Target, a DUF1987 domain-containing protein from Catalimonadaceae (possibly a single domain of it): MEPLQIAATPTSPEVQMNAQKGHFILRGVSDEEDALGFYFPLIQWMDNYVQHSQDHTTLDIQLKYFNTASAKALFEIVKRMGVLHKSGKNIEVNWFYDAEDPVLKEDIEQFADLTDVPINVTSGAQLS

Starting design, a 63-residue minibinder: SISRMIYILIFLEHMDPDEALKFLDKLIKKSGGEEKEILKKFREELKKDPEKFKKKIKEYLKQ

In silico complex, binder last:
Amino acid sequence: MEPLQIAATPTSPEVQMNAQKGHFILRGVSDEEDALGFYFPLIQWMDNYVQHSQDHTTLDIQLKYFNTASAKALFEIVKRMGVLHKSGKNIEVNWFYDAEDPVLKEDIEQFADLTDVPINVTSGAQLS
Amino acid sequence: SISRMIYILIFLEHMDPDEALKFLDKLIKKSGGEEKEILKKFREELKKDPEKFKKKIKEYLKQ
């Protein structure tokens, strides 16, 4: 399965989807008005991956900021991690926040509280 | 920041109707006050017409 890689812009994150390693990275800022349009190729990629996944899959979310439209897309992404989890595969979802940004921390914790997918909400100094 | 109610609406929009009803029932049991009453209204609307309810959520979340 071919990797999916997207370079960061000022309003959209870097995306690294590695099927061979089972390791997915979202890094940067997610502030697109049409966030679902940005994330749609990633979501389609994940729908294929879940059919032939690794035994262990890690999703690392390192977003300095995300808007409401991005939260919609992130729910769909996390839901695909849930498909793996329910099928008996090992998953790890790590959502990093800047320790100096308690508003971001609260947003992530609210999201995590509402999903059945286990999410590690982790302080990370290295969100560059 | 994104409020708790916005997250609840996002989750409801992306669930099928049966899944969404179970989600609301769980939240109603754990909630109180104004949130409980709002969630009961969501549940009633979802049961009555799931597609109309999701359309209302989509319109609200465009803002």
């Amino acid at each position: 399965m071919e990797p999916l890689q997207i370079a960061a812009t000022p309003t959209s994150p870097e995306v690294q989807m590695n099927a061979q390693k089972g390791h997915f990275i979202l890094r940067g800022v997610s502030d697109e008005e049409d966030a679902l349009g940005f994330y749609f190729p990633l979501i389609q990629w994940m729908d294929n991956y879940v059919q032939h996944s690794q035994d262990h899959t890690t999703l690392d979310i390192q977003l300095k900021y995300f808007n409401t439209a991005s939260a919609k897309a992130l729910f769909e992404i996390v839901k695909r991690m849930g498909v793996l989890h329910k099928s008996g595969k090992n998953i790890e979802v790590n959502w990093f926040y800047d320790a100096e940004d308690p508003v971001l921390k609260e947003d992530i914790e609210q999201f995590a509280d509402l999903t059945d997918v286990p999410i590690n909400v982790t302080s990370g100094a290295q969100l560059s | 920041s994104i409020s708790r109610m916005i997250y609840i609406l996002i989750f409801l929009e992306h669930m099928d109707p049966d899944e969404a009803l179970k989600f609301l029932d769980k939240l109603i049991k754990k909630s109180g006050g104004e949130e409980k009453e709002i969630l009961k209204k969501f549940r009633e609307e979802l049961k009555k017409d799931p597609e109309k309810f999701k359309k209302k959520i989509k319109e609200y979340l465009k803002q």

The site was a mostly helical target surface, where hydrophobic Phe75, Phe111 and Leu114 lay alongside basic Lys72 and Lys79 and acidic Glu76, Asp107, Asp113 and Asp116. The starting binder met it mainly through helix 1, with further contacts from its N-terminal loop and helix 2.

All structures and effects on binding were computed, and none was measured. Each variant carried one binder mutation and was compared with the reference, the best design up to that point.

## Variant 1: p.Ile10His

With p.Ile10His in helix 1, predicted binding was weaker, and the starting design remained the reference. Isoleucine had rested against target Lys72, whereas the histidine variant could not be placed reliably. A polar ring may be a poorer partner for the hydrocarbon stem of that lysine.

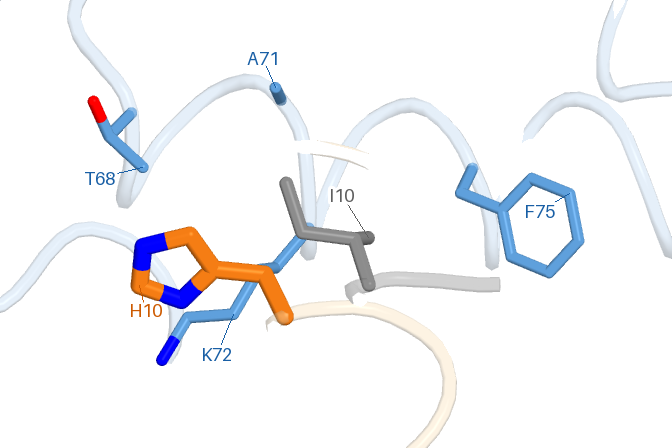
The p.Ile10His mutation, with the old side chain gray, the new one orange, and target Thr68, Ala71, Lys72 and Phe75 blue. Dashes in these pictures mark polar contacts in a single prediction; the text follows the consensus of the predictions, so the two can differ.

## Variant 2: p.Phe23Trp

The helix 2 mutation p.Phe23Trp ranked higher and was carried forward. Phenylalanine had only grazed target Leu114, but tryptophan packed against it and hydrogen-bonded to its backbone. The larger indole ring has an NH donor that phenylalanine lacks, which probably contributed to the gain.

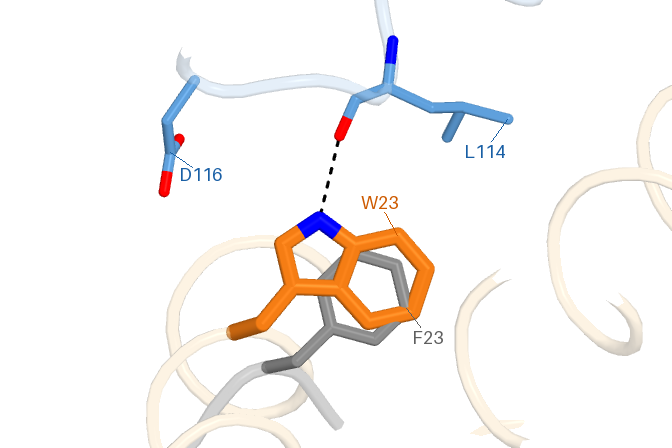
The p.Phe23Trp mutation beside target Leu114 and Asp116.

## Variant 3: p.Tyr7His

Predicted binding was much weaker with p.Tyr7His in helix 1, and the mutation was discarded. Tyrosine had hydrogen-bonded to the backbone of target Asp107 while lying against Asp107, Gln110, Phe111 and Leu114. No dependable arrangement emerged for histidine, which is probably too short to reach that backbone and cover the same surface.

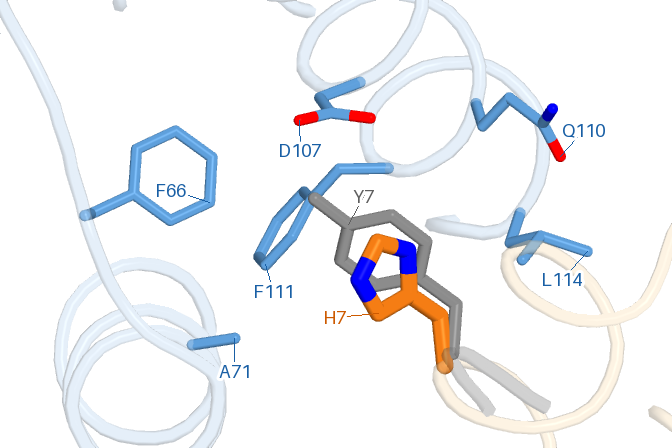
The p.Tyr7His variant laid onto the earlier design's pose, with target Asp107, Gln110, Phe111 and Leu114.

## Variant 4: p.Phe11Leu

The p.Phe11Leu variant ranked far lower and was dropped. From helix 1, phenylalanine had contacted target Phe75, Phe111, Leu114 and Thr115, while the leucine variant's placement was uncertain. Hydrophobic character alone seemed insufficient for this aromatic patch, which may need a broad, flat ring.

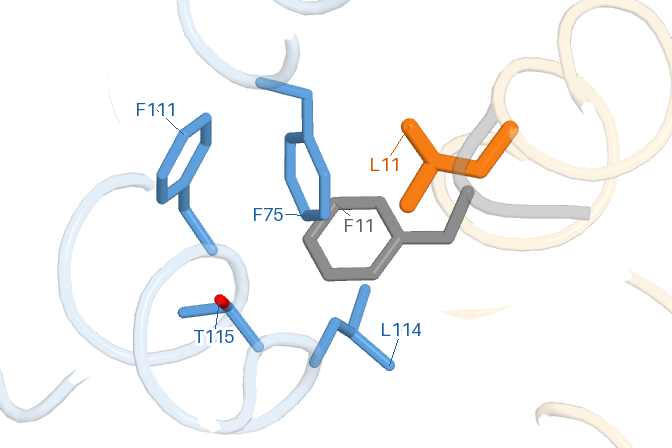
The p.Phe11Leu mutation among target Phe75, Phe111, Leu114 and Thr115.

## Variant 5: p.Phe11Ile

At the same position, p.Phe11Ile was inferior by the score, so phenylalanine stayed. Isoleucine still reached target Phe75 and Leu114 but lost Phe111 and Thr115. Binder Tyr7 shifted its packing from target Asp107 to Phe75, and binder His14 lost its packing with target Phe75 and its hydrogen bond to Glu76. The smaller side chain apparently filled the patch incompletely and unsettled its neighbours.

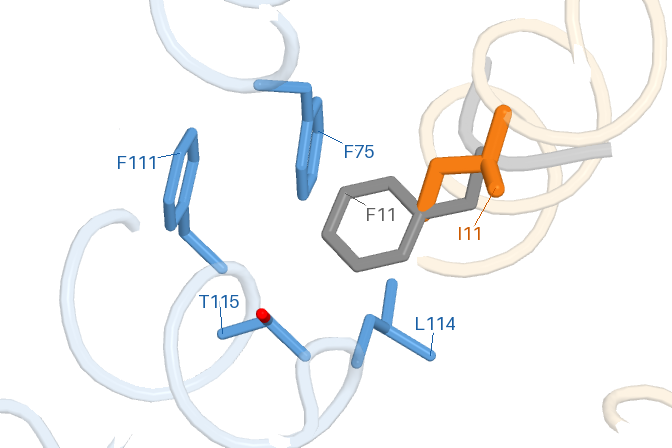
The p.Phe11Ile mutation with target Phe75, Phe111, Leu114 and Thr115.

## Variant 6: p.Arg4Leu

Near the start of helix 1, p.Arg4Leu was expected to hurt binding severely and was not kept. Arginine had formed a salt bridge with target Asp113 and leaned against Gln110. The leucine variant yielded no trustworthy complex, plausibly because a short, neutral side chain cannot pair with the aspartate.

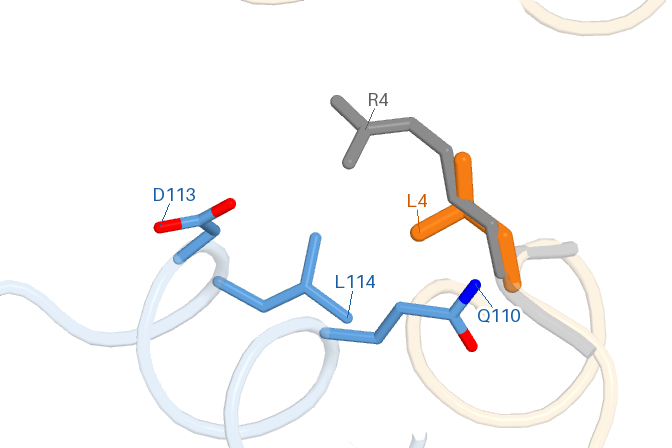
The p.Arg4Leu mutation near target Gln110, Asp113 and Leu114.

## Variant 7: p.Ser3Lys

The loop mutation p.Ser3Lys left predicted binding about the same, and the reference stood. Serine had no stable target contact, whereas lysine packed against target Asp107 and formed a salt bridge with it. Binder Tyr7, Ile10 and Lys30 also gained contacts with target Ala71, Thr68 and the Asp113 backbone, respectively. However, binder Ser1 and Ile2 lost their hydrogen bonds to target Asp107, and Ile2 left target Phe66, so gains and losses may have cancelled.

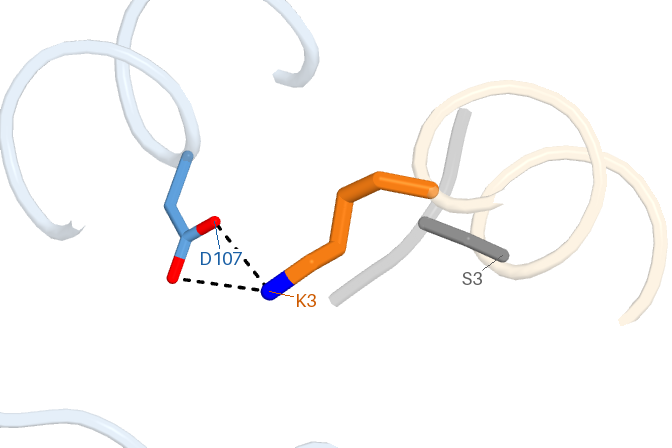
The p.Ser3Lys mutation next to target Asp107.

## Variant 8: p.Phe11Val

With p.Phe11Val, the design ranked far lower and was set aside. It could not be positioned with confidence, and valine was probably too small to replace the ring against target Phe75, Phe111, Leu114 and Thr115. All three aliphatic replacements thus pointed to a preference for an aromatic ring, although the contacts did not explain why isoleucine cost less than leucine.

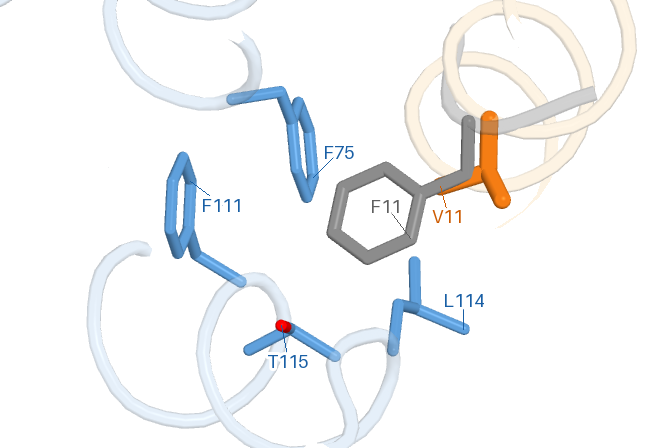
The p.Phe11Val mutation facing target Phe75, Phe111, Leu114 and Thr115.

## Variant 9: p.Glu19Asp

In helix 2, p.Glu19Asp gave weaker predicted binding, so glutamate was retained. It had made marginal contact with target Lys79 and Lys86, while aspartate found no consistent partner. Being one methylene shorter, aspartate may hold its charge too far from these lysines. Elsewhere, binder Arg4 and Phe11 lost packing with target Gln110 and Thr115, respectively, while binder Ile10 and His14 gained it with target Thr68 and Lys72.

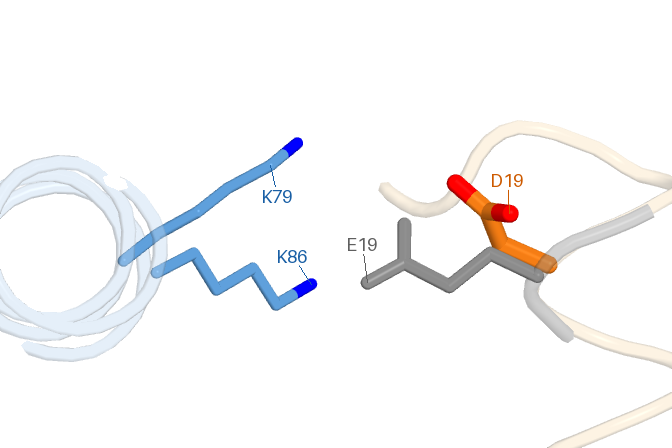
The p.Glu19Asp mutation with target Lys79 and Lys86.

## Variant 10: p.His14Lys

The helix 1 mutation p.His14Lys ranked about level with the reference and was not adopted. Histidine had packed against target Phe75 and Glu76, with a hydrogen bond to Glu76 and another from its own backbone to target Lys79. Lysine kept the Phe75 contact and formed a salt bridge with Glu76, apparently an even exchange of polar interactions.

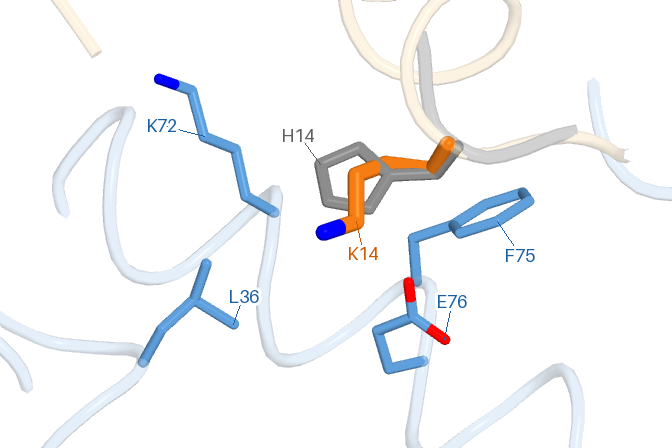
The p.His14Lys mutation near target Lys72, Phe75 and Glu76.

## Variant 11: p.His14Ala

Predicted binding was stronger with p.His14Ala, which joined Trp23 in the new reference. Alanine retained the contact with target Phe75 but gave up those with Glu76 and Lys79. The contacts alone did not explain the gain. Alanine favors helices, and its small size may let this one settle more comfortably than histidine or lysine does.

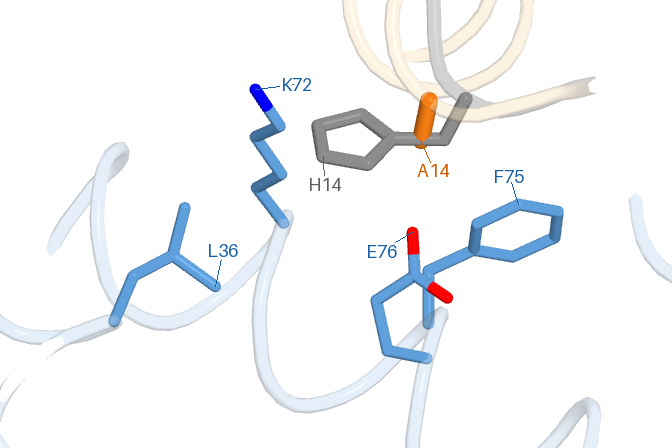
The p.His14Ala mutation beside target Lys72, Phe75 and Glu76.

## Variant 12: p.Lys30Glu

The charge reversal p.Lys30Glu in helix 2 made little difference to the ranking and was not carried forward. Lysine had only brushed target Asp113, and glutamate made no lasting contact. Binder Arg4 also lost its packing with target Leu114. Position 30 was probably too peripheral for its charge to matter much.

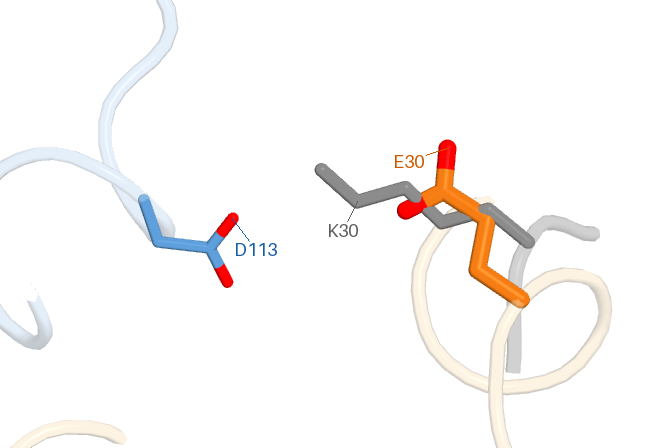
The p.Lys30Glu mutation with target Asp113.

## Variant 13: p.Arg4Met

The p.Arg4Met variant was far inferior by the score, and arginine stayed. In the reference, it had paired with target Asp113 and packed against Leu114. Methionine kept the Leu114 contact, added packing with target Gln110 and hydrogen-bonded to that residue through its own backbone, but the salt bridge was gone. Together with the leucine result, this suggested that packing could not substitute for positive charge here.

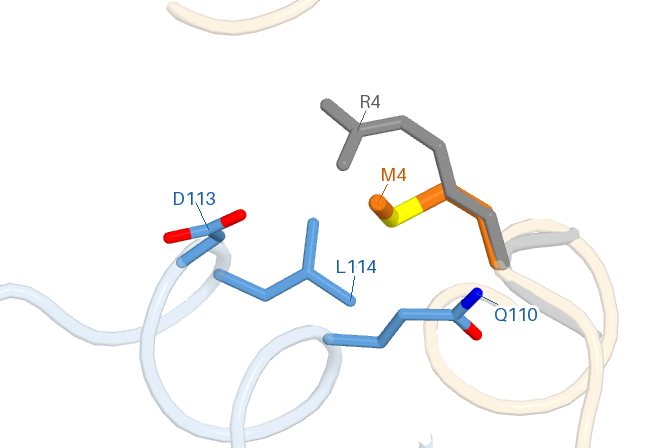
The p.Arg4Met mutation among target Gln110, Asp113 and Leu114.

## Variant 14: p.Glu13Trp

Introducing p.Glu13Trp into helix 1 was expected to hurt binding, leaving the reference unchanged. Glutamate had formed a salt bridge with target Lys72, whereas tryptophan merely lay against it. The large neutral ring seemed to be worth less than the charge pair it replaced.

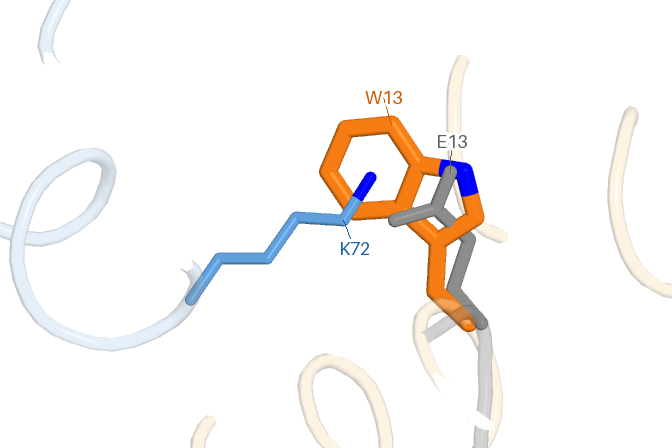
The p.Glu13Trp mutation next to target Lys72.

## Variant 15: p.Trp23Tyr

Predicted binding was essentially unchanged by p.Trp23Tyr, and tryptophan was retained. Tyrosine preserved the hydrogen bond to the backbone of target Leu114 without tryptophan's packing against that residue. Since both have a donor that phenylalanine lacks, the hydrogen bond was probably the more valuable feature.

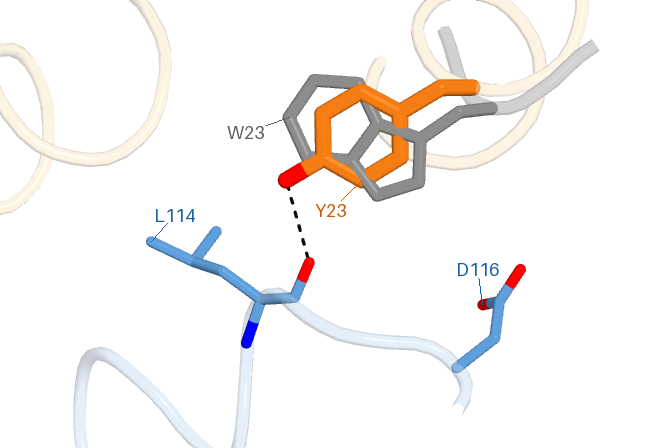
The p.Trp23Tyr mutation near target Leu114 and Asp116.

## Variant 16: p.Ile10Asp

The p.Ile10Asp variant ranked much lower and was rejected. In the reference, isoleucine had covered target Thr68, Ala71 and Lys72. Aspartate contacted only Lys72, though it added a salt bridge there. Binder Tyr7, Phe11 and Trp23 picked up packing, while binder Arg4 lost target Leu114 and binder Ala14 lost target Phe75. As with histidine, a polar group seemed ill suited to this position, and stripping water from a carboxylate may have cost more than the salt bridge returned.

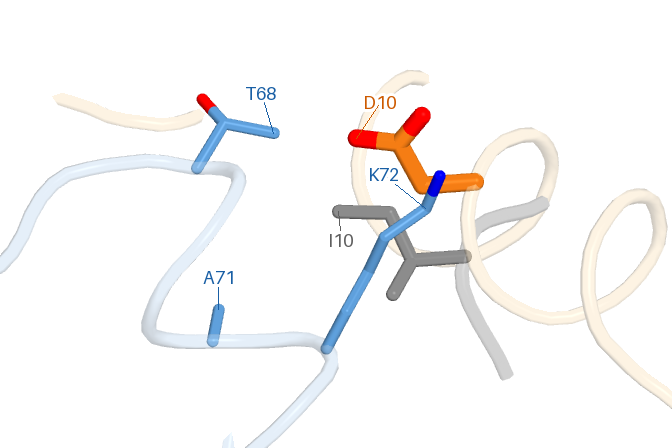
The p.Ile10Asp mutation facing target Thr68, Ala71 and Lys72.

## Variant 17: p.Ile6Thr

The helix 1 mutation p.Ile6Thr was superior by the score and entered the reference. Isoleucine had made no persistent target contact, and threonine only skimmed target Thr68. So light a contact did not account for the gain, though a smaller, more polar residue may suit the edge of the interface.

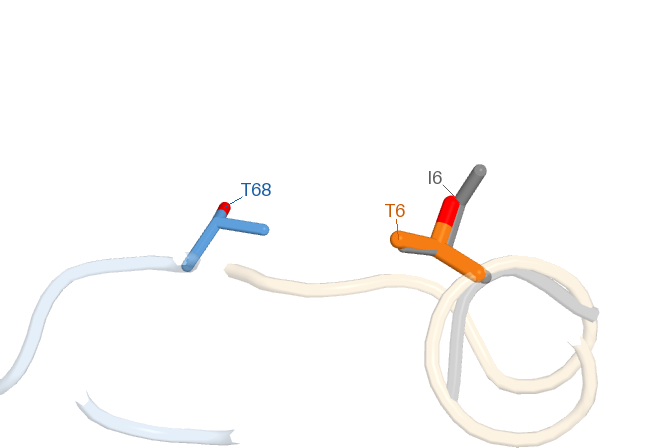
The p.Ile6Thr mutation beside target Thr68.

## The resulting design and the target's preferences

The best design overall combined p.Ile6Thr, p.His14Ala and p.Phe23Trp: SISRMTYILIFLEAMDPDEALKWLDKLIKKSGGEEKEILKKFREELKKDPEKFKKKIKEYLKQ

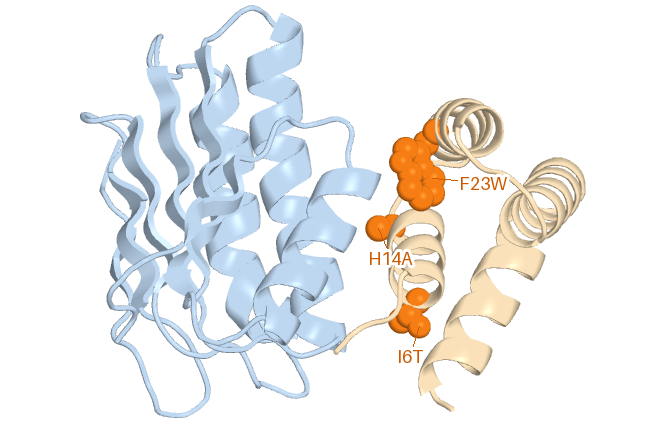
The whole final complex, with the target pale blue, the binder pale orange, and the side chains that differ from the start as orange spheres.

This design ranked far higher than the start, and its interface was predicted with moderate confidence. Binder Tyr7 and Phe11 lay against target Phe111 and Leu114, with binder Arg4, Ile8, Trp23 and Leu27 also surrounding Leu114. Binder Phe11, Ala14 and Met15 covered target Phe75. Salt bridges joined binder Arg4, Glu13, Glu19 and Lys26 to target Asp113, Lys72, Lys79 and Asp116, respectively.

The predictions favored a binder anchored by tyrosine at position 7, phenylalanine at 11, nonpolar isoleucine at 10 and positively charged arginine at 4. Around that core, they preferred glutamates at 13 and 19 facing the target's lysines, and an aromatic hydrogen-bond donor, tryptophan or tyrosine, at 23. They also favored a small alanine at 14 and threonine at 6, for less clear reasons, and were indifferent to the charge changes tried at 3 and 30. They argued against shrinking the side chains at 7, 11 or 19, placing a polar group at 10, or trading the salt bridges at 4 and 13 for hydrophobic contact.